Mutations in a minibinder against a bacterial protein-glutamate methylesterase

The surface covered on this bacterial protein-glutamate methylesterase consisted of a largely hydrophobic patch on neighbouring helices, bordered by a loop rich in charged residues. Across it lay a helical minibinder of 94 residues. Nothing here was measured experimentally; the structures and the effects on binding were all computed predictions.

Target sequence: MSGRPVHRQFDAIVIGASAGGVMALQALLSHLPADLPMPVLVVLHLPRDRTSHLAELMDARCALPVREADDKQPLHAGTVTIAPPDYHLLVETRDSLALSMDAPVLFSRPAIDPLFESAADVFAERLLAILLTGASSDGSAGVAAVRAAGGTAWIQLPDDAASPLMPASALAHAGADAVLTLQAICSRLEAFHP

Starting binder sequence: RDEVFDRLIAQVARDLEENPDDPSNAYYDIALGAVYADDEQWDELLEVYRDHKAGDFDELFEEVDEFIAGAESAGEPEYAEQARRRREELEAAR

Predicted complex (target, then binder):
């Protein structure tokens, strides 16, 4: 590699989780530097067909702005964007998001695979994907797509996860560039200053 | 005043009243309250729960237990302990 600090090779971070994911996500987001130089996009499996309060709860507890995504929304460095209920969150271009009503993945919409796959298509080797605790195999195909495009995938150590199925499935299916405890992920992210 | 919890509490009340046979969304929001609400907000949410006597207590406790496990795994023992105490209050209101 060019000798650059690891975080300077990334232009975007995508994060996926389900069961146990609210608390894992809060811990992760609270460790992000206030001057984070790239956008963060999140899919957390949510109950469908209702208003979600999650983005607002996280925004109140995080140094960075946390927003629910709007269709065709610009991507901004230092902003955390969470997929809304009942829509898939996609990266459309390096500068824009899209929301989709395509079929659920493993009964989930939003789902992790569509975010990771679309982000991999756009950001390629400049993408960091993080897969956390969860109770389904959603995210496994997404991690494979990220790694095939040359991006970096960190997977939460299954023994560290509140629900190990999601990280274990992705690790078995796609492998990872690192398998880390949540604390180790958070410690690495603390160094993501410009 | 944290308006997010005012909206969450109102949503729970509507969900339990309008969808008594499918309380899953209300239970998710009650579990969020068990972790994140301050004491005054929690007392209000608990009163809404008591007034509506939702029927599937096993599902509610599974949601709260999932949040407790998540808090412990995430290194947030204060959130976990708060949710445990509030789980007991939900149990007593059963």
């Amino acid at each position: 590699m060019s000798g650059r600090p690891v975080h300077r090779q990334f232009d975007a971070i995508v994060i996926g989780a389900s069961a146990g994911g609210v608390m894992a996500l809060q811990a992760l987001l609270s460790h992000l530097p206030a001057d984070l130089p790239m956008p963060v996009l999140v899919v957390l499996h949510l109950p469908r067909d209702r208003t979600s309060h999650l983005a607002e709860l996280m925004d109140a507890r995080c140094a960075l702005p946390v927003r629910e995504a709007d269709d065709k929304q610009p991507l901004h460095a230092g902003t955390v964007t969470i997929a809304p209920p009942d829509y898939h969150l996609l990266v459309e271009t390096r500068d824009s998001l899209a929301l989709s009503m395509d079929a659920p993945v493993l009964f989930s919409r939003p789902a992790i695979d569509p975010l990771f796959e679309s982000a991999a298509d756009v950001f390629a080797e400049r993408l960091l994907a993080i897969l956390l605790t969860g109770a389904s195999s959603d995210g496994s195909a997404g991690v494979a797509a990220v790694r095939a495009a040359g991006g970096t995938a960190w997977i939460q150590l299954p023994d560290d996860a509140a629900s190990p199925l999601m990280p274990a499935s992705a690790l078995a299916h796609a492998g990872a560039d690192a398998v880390l405890t949540l604390q180790a992920i958070c410690s690495r992210l603390e160094a993501f200053h410009p | 005043r944290d308006e997010v919890f005012d909206r969450l509490i109102a949503q729970v009340a509507r969900d339990l009243e309008e969808n008594p046979d499918d309380p899953s969304n209300a239970y998710y929001d009650i579990a969020l309250g068990a972790v994140y609400a301050d004491d005054e907000q929690w007392d209000e949410l608990l009163e809404v729960y008591r007034d509506h006597k939702a029927g599937d207590f096993d599902e509610l406790f599974e949601e709260v237990d999932e949040f407790i496990a998540g808090a412990e795994s995430a290194g947030e023992p204060e959130y976990a302990e708060q949710a445990r105490r509030r789980r007991e209050e939900l149990e007593a209101a059963r």

The binder's first helix lay against target His53, Glu56 and Leu57. Its second ran from target Pro47 and Arg50 across to Gln26 and Arg61, and its fourth covered target Ala19, Gly20, Val22 and Ala162. Several binder side chains surrounded target Met23, while binder Asp15 and Asp29 formed salt bridges with target Arg50. Each variant was made from the best design up to that point, called the parent sequence, and compared with it.

The first variant put glutamine in place of binder Asn25, glutamate in place of Phe67 and lysine in place of Glu76. The original residues touched target Arg50, Val22 and Met23, respectively. Per the model, these mutations probably impaired recognition of the target severely. Gln25 shifted to target Asp49 and Lys76 stayed on Met23, but Glu67 hardly reached Val22. Trading a hydrophobic contact for a carboxylate was a plausible cost, though it was not tested alone.

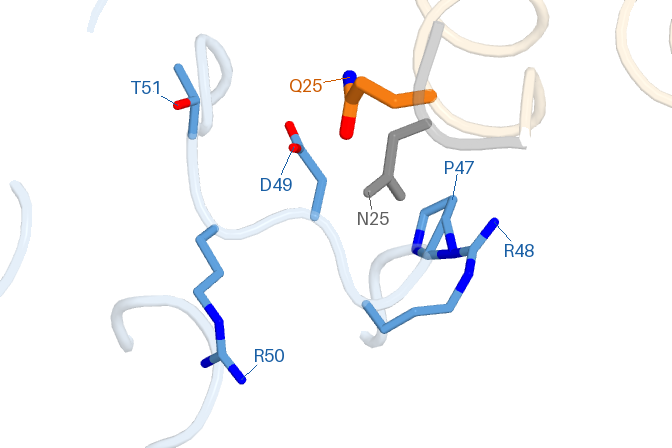
Glutamine (orange) in place of binder Asn25 (gray), with target Pro47, Asp49 and Arg50 among the residues in blue. Only one of the repeated predictions is pictured each time, with dashes for its possible hydrogen bonds; a bond that most other predictions lack is treated as absent in the text.

The next variant had glutamate in place of binder Gln11, isoleucine in place of Tyr36 and leucine in place of Phe67. Gln11 had only grazed the target around Arg50 and His53, Tyr36 had hydrogen-bonded to Gln26 and leaned on Arg61, and Phe67 had covered Val22. With these changes, the complex was predicted to form less readily. Glu11 gained a salt bridge to target Arg50 and a hydrogen bond to His53, and Leu67 still met Val22. Ile36 lay against target Met23 and Leu57 but left Gln26, so losing the ring may have outweighed the polar gains.

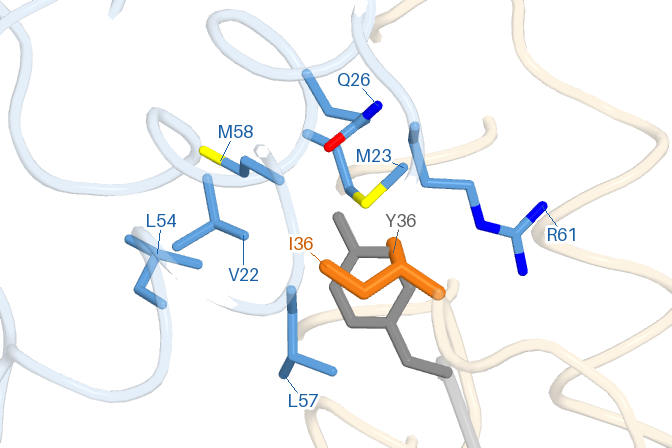
Isoleucine in place of binder Tyr36, with target Met23, Gln26, Leu57 and Arg61.

Phenylalanine in place of binder Tyr36, the neighbour of target Gln26 and Arg61, was then paired with glutamine in place of Ala71, which sat against target Met23. The pair was judged likely to be very detrimental to binding relative to the parent sequence. Phe36 kept the ring contacts and Gln71 hydrogen-bonded to target Gln26, but contacts with target His53, Ala19 and the Ala162 backbone were lost elsewhere. The longer side chain at position 71 may have nudged the binder out of register.

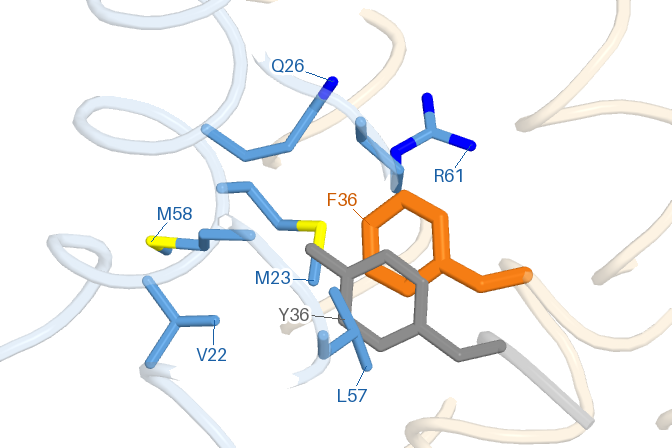
Phenylalanine in place of binder Tyr36, with target Met23, Gln26 and Arg61.

Another variant carried methionine in place of binder Gln11, at the fringe of target His53, and proline in place of Tyr36, whose ring met target Gln26 and Arg61. With both included, the binder was expected to fall far short of the parent sequence. It could not be placed reliably on the target. Proline lacks the amide hydrogen that a helix uses, so distortion of the second helix was one reasonable explanation.

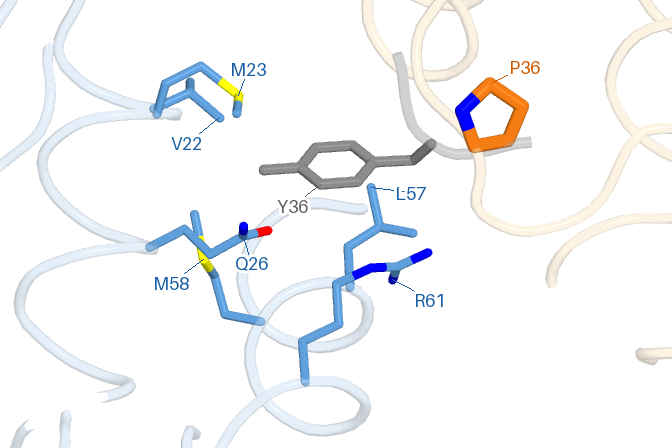
Proline in place of binder Tyr36, laid onto the parent's pose beside target Met23, Gln26 and Arg61.

Next came phenylalanine in place of binder Tyr28 and alanine in place of Ser73. The tyrosine, on the second helix, had rested on target Pro47, and the serine, on the fourth, had hydrogen-bonded to the backbone of target Asp160 and Ala162. In the model, removing these hydroxyls probably enhanced recognition. Phe28 contacted target Val22, Leu46 and Arg48 as well as Pro47, Ala73 stayed against Ala162, and binder Asn25 gained a hydrogen bond to the backbone of target Asp49. The less polar ring seemed to settle better among hydrophobic neighbours, although either mutation could have contributed. Both were carried forward into the new parent sequence.

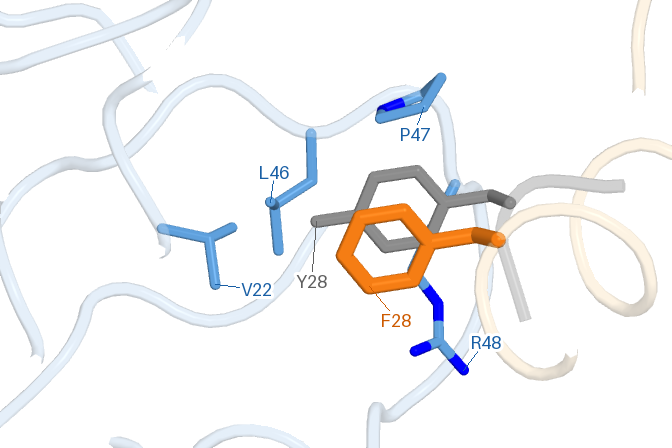
Phenylalanine in place of binder Tyr28, with target Val22, Leu46, Pro47 and Arg48.

On that background, tyrosine went in place of binder Asn25, valine in place of Phe67 and tryptophan in place of Gly70. Asn25 had bonded to target Asp49, Phe67 had covered Val22 and Met23, and Gly70 had just skimmed Gly20, Met23 and Ala162. The complex was predicted to form far less readily. No dependable binding geometry emerged. Tryptophan may have been too bulky where the fourth helix passed close to the target, but the other mutations also removed interacting side chains.

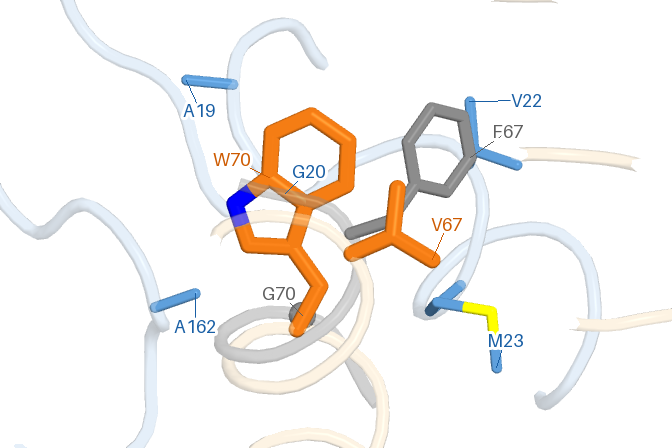
Tryptophan in place of binder Gly70 and valine in place of Phe67, with target Gly20, Val22, Met23 and Ala162.

The following variant combined methionine in place of binder Phe28, leucine in place of Tyr36 and aspartate in place of Glu66. Phe28 had sat by target Val22 and Leu46, Tyr36 had spanned Met23, Gln26 and Arg61, and Glu66 had touched Ala19 while hydrogen-bonding to the Gly20 backbone. The calculations marked the set as likely detrimental to binding. Met28 lost target Val22, Leu36 kept only Arg61, and Asp66 made no lasting contact. Aspartate retained the charge but, being one methylene shorter, presumably lacked the reach.

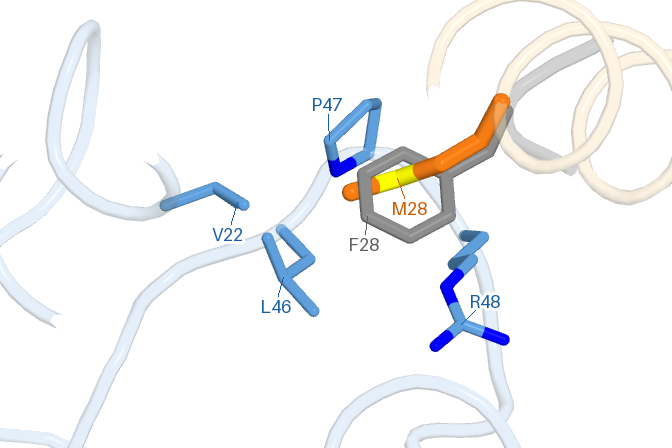
Methionine in place of binder Phe28, with target Val22, Leu46, Pro47 and Arg48.

Glutamate in place of binder Leu32 came with valine in place of Ala71 and phenylalanine in place of Ala74. The leucine had nestled against target Leu54 and Leu57, and both alanines against Met23. Carrying these mutations, the binder was predicted to underperform the parent sequence by a wide margin. Its position on the target was uncertain, so contacts offered no explanation. A charge among leucines and crowding around target Met23 were both plausible causes.

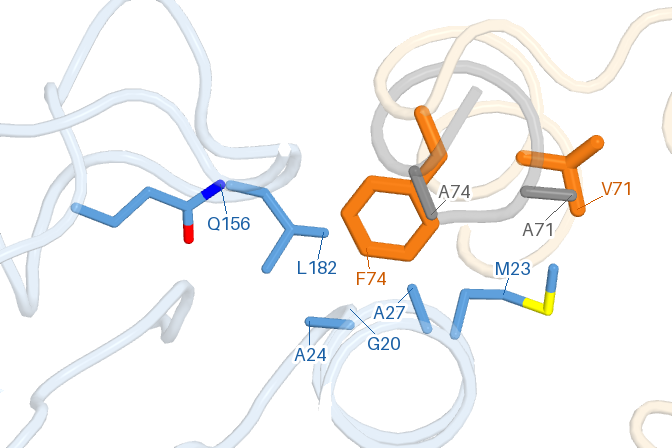
Phenylalanine in place of binder Ala74 and valine in place of Ala71, with target Met23, Ala24, Ala27 and Leu182.

Serine was then tried in place of binder Asn25, the hydrogen-bonding partner of target Asp49, with glycine in place of Ala73, which touched target Ala162. According to the model, this probably impaired recognition. Both new residues made only glancing contact, and binder Tyr36 slipped off target Gln26. The smaller residues apparently could not span the gap, and glycine may also have loosened the fourth helix.

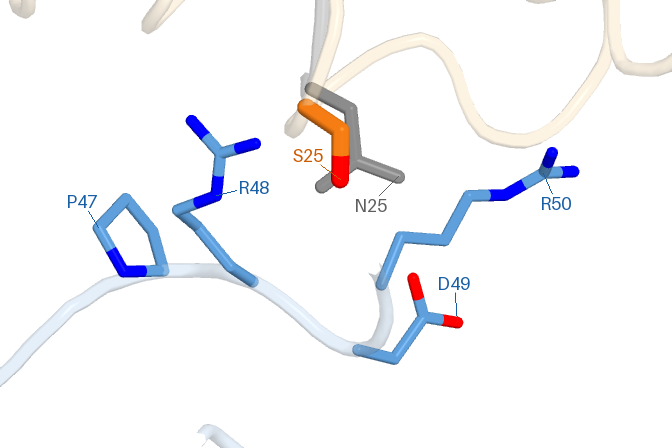
Serine in place of binder Asn25, with target Pro47, Arg48, Asp49 and Arg50.

A further variant had glutamate in place of binder Asp2, aspartate in place of Ala71 and leucine in place of Glu76. Asp2 had lain at the margin near target Leu57 and Arg61, while the other two had touched Met23. The complex was expected to form much less readily. Glu2 and Leu76 found no stable partner, and binder Ala73 and Ala74 lost their contacts. Asp71 remained against target Met23, where its charge may have been hard to accommodate.

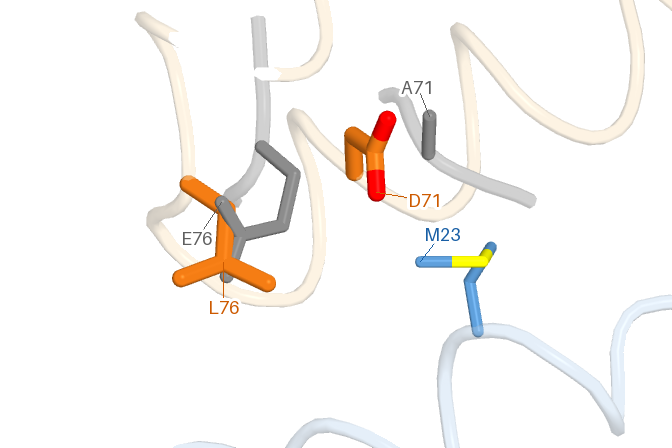
Aspartate in place of binder Ala71 and leucine in place of Glu76, with target Met23.

Leucine went in place of both binder Gly70, which passed lightly over target Gly20, Met23 and Ala162, and Ala71, which rested on Met23. Relative to the parent sequence, this was computed to be highly detrimental to binding. The model settled on no trustworthy arrangement of the chains. Since leucine should suit a methionine chemically, the likelier trouble was lack of room beneath the fourth helix.

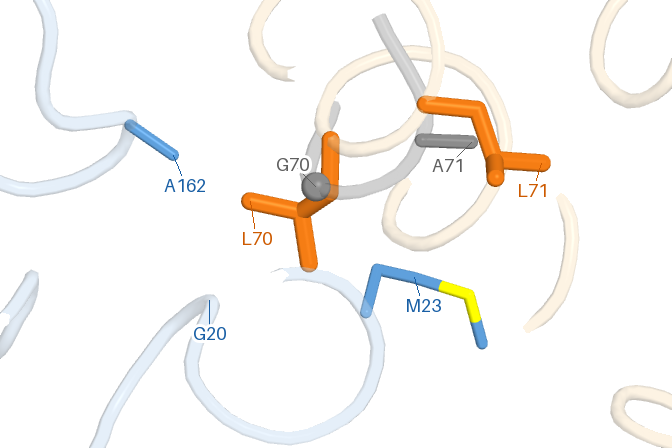
Leucines in place of binder Gly70 and Ala71, with target Gly20, Met23 and Ala162.

Alanine in place of binder Tyr36 was combined with tyrosine in place of Phe67 and leucine in place of Glu76. All the original residues had bordered target Met23, with Tyr36 also reaching Gln26 and Arg61, and Phe67 reaching Val22. With this set included, the binder was predicted to trail the parent sequence badly. It took up no well-defined position. Removing the ring at 36 may have left a hollow, and the hydroxyl at 67 may have faced nonpolar surface.

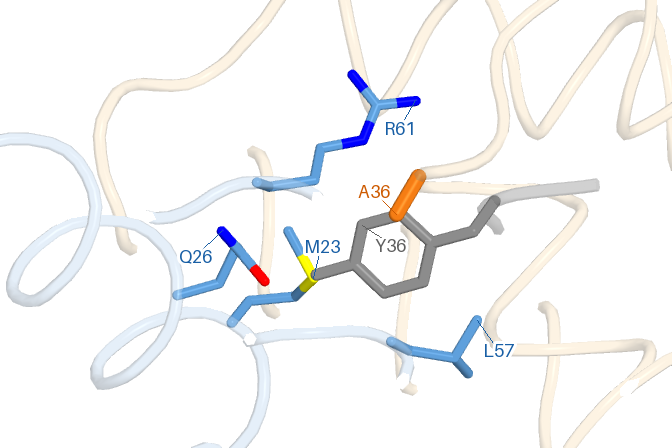
Alanine in place of binder Tyr36, with target Met23, Gln26, Leu57 and Arg61.

Isoleucine in place of binder Val35, another neighbour of target Met23, accompanied glycine in place of Glu66, the partner of target Ala19 and Gly20. Per the model, recognition probably suffered. Ile35 still met target Met23, but Gly66 held no steady contact and binder Phe67 came away from Met23. As with aspartate at 66, the missing hydrogen bond to the target backbone was a likely contributor.

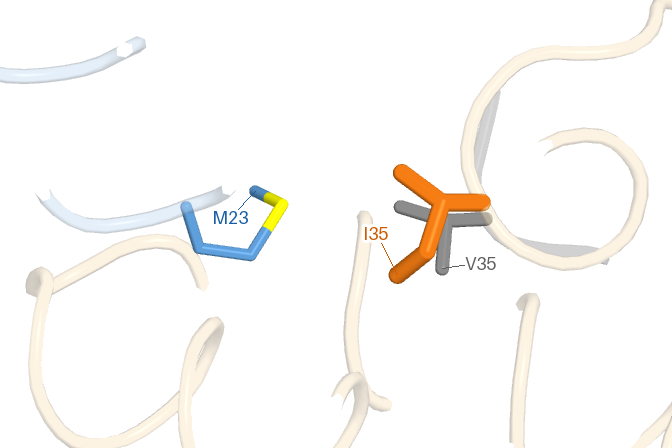
Isoleucine in place of binder Val35, with target Met23.

In the second helix, proline was put in place of binder Ser24, which only brushed target Pro47, and methionine in place of Phe28, which contacted target Val22, Leu46, Pro47 and Arg48. The modelled complex was expected to form far less readily. The backbone of Pro24 bonded to target Arg48, while Met28 touched only Leu46 and Thr51. Binder Asp15 lost its salt bridge to target Arg50, and Asn25 its bonds to Asp49, suggesting a poorer fit along the whole charged loop.

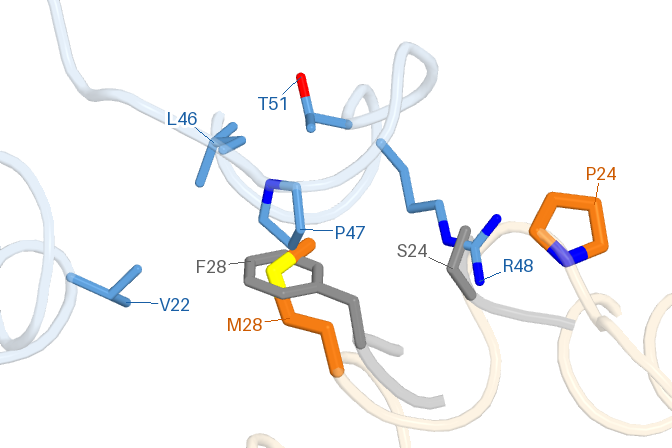
Methionine in place of binder Phe28 and proline in place of Ser24, with target Leu46, Pro47, Arg48 and Thr51.

Leucine in place of binder Phe28, the ring beside target Val22 and Leu46, was paired with asparagine in place of Asp29, which formed salt bridges with target Arg48 and Arg50. The pair was predicted to be strongly detrimental to binding. Both new residues scarcely reached the target, and binder Asp15 and Asn25 again lost their polar links. Removing ring and charge together probably released the target's loop.

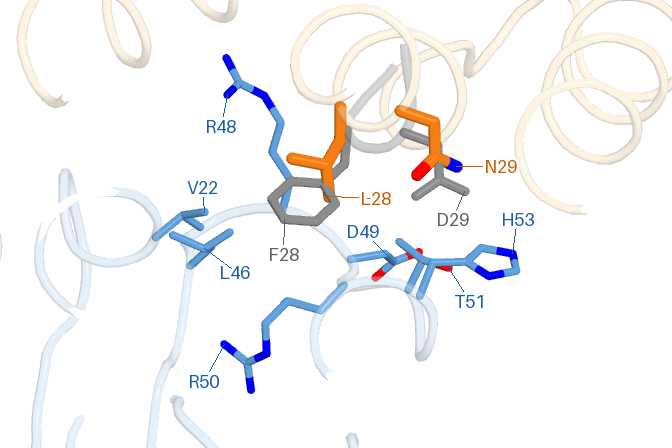
Leucine in place of binder Phe28 and asparagine in place of Asp29, with target Leu46, Arg48, Arg50 and His53.

Serine in place of binder Gln11 came with phenylalanine in place of Tyr36 and methionine in place of Phe67. Gln11 had leaned on target Arg50, Tyr36 on Met23, Gln26 and Arg61, and Phe67 on Val22 and Met23. With these included, the binder was predicted to outbind the parent sequence. Ser11 hydrogen-bonded to target His53, Phe36 preserved the ring contacts, and Met67 kept a hydrophobic side chain on Val22. The new hydrogen bond may have helped, but no mutation was isolated. The result also pointed to Gln71 as the likelier problem in the earlier Phe36 variant. All three mutations joined the parent sequence.

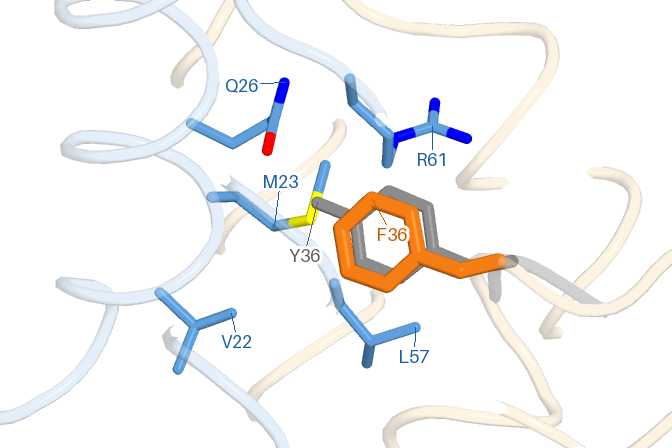
Phenylalanine in place of binder Tyr36, with target Val22, Met23, Gln26 and Arg61.

Histidine then went in place of binder Phe36, valine in place of Glu66 and phenylalanine in place of Tyr79. Phe36 had covered target Met23, Gln26 and Arg61, and Glu66 had held the Gly20 backbone. Tyr79, on the fifth helix, had touched target Met23 and hydrogen-bonded to Arg61. The model indicated that recognition was probably impaired. His36 gained a hydrogen bond to target Gln26, but Val66 and Phe79 made only faint contact, and binder Asp29 lost its salt bridge to target Arg50. The polar losses plausibly outweighed the gain.

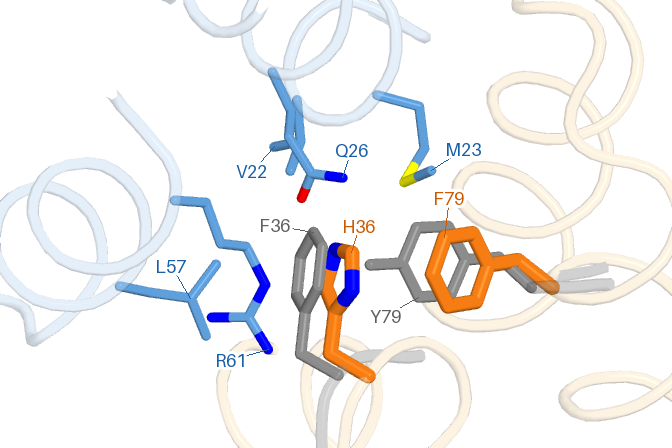
Histidine in place of binder Phe36 and phenylalanine in place of Tyr79, with target Met23, Gln26, Leu57 and Arg61.

The best design overall therefore differed from the start by Ser11, Phe28, Phe36, Met67 and Ala73. It was predicted to bind better than the starting design, and its interface was modelled with confidence.

Final binder sequence: RDEVFDRLIASVARDLEENPDDPSNAYFDIALGAVFADDEQWDELLEVYRDHKAGDFDELFEEVDEMIAGAEAAGEPEYAEQARRRREELEAAR

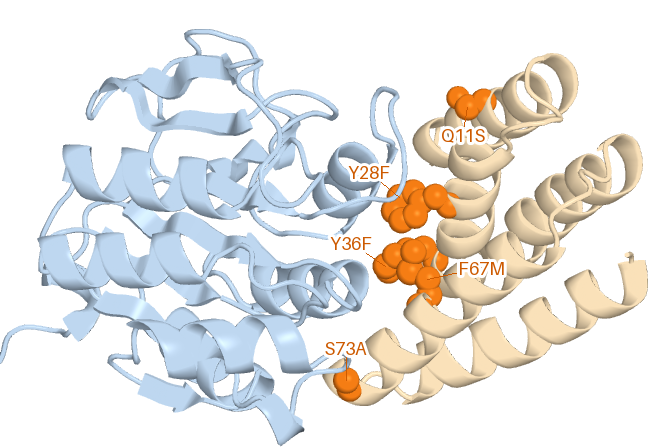
The whole final complex, with the target pale blue, the binder pale orange and the side chains that differ from the start as orange spheres.

Because mutations always came in groups, the preferences at single positions remained inferences. The predictions favored a hydrophobic centre on the binder: phenylalanine at 28 against target Val22, Leu46 and Pro47, leucine at 32 against Leu57, a phenyl ring at 36 across Met23, Gln26 and Arg61, and methionine or phenylalanine at 67 on Val22. Where the fourth helix passed over target Met23 and Ala162, they favored small residues, with glycine at 70 and alanine at 71, 73 and 74.

Around that centre, they favored polar side chains with suitable reach: binder Asp15 and Asp29 for target Arg50, Asn25 for target Asp49, Ser11 for target His53, Glu66 for the target's Gly20 backbone and Tyr79 for target Arg61. They disfavored new charges on the hydrophobic patch, bulk at binder positions 70, 71 and 74, proline in the second helix, loss of the ring at 28 or 36, and shorter side chains at 25 or 66.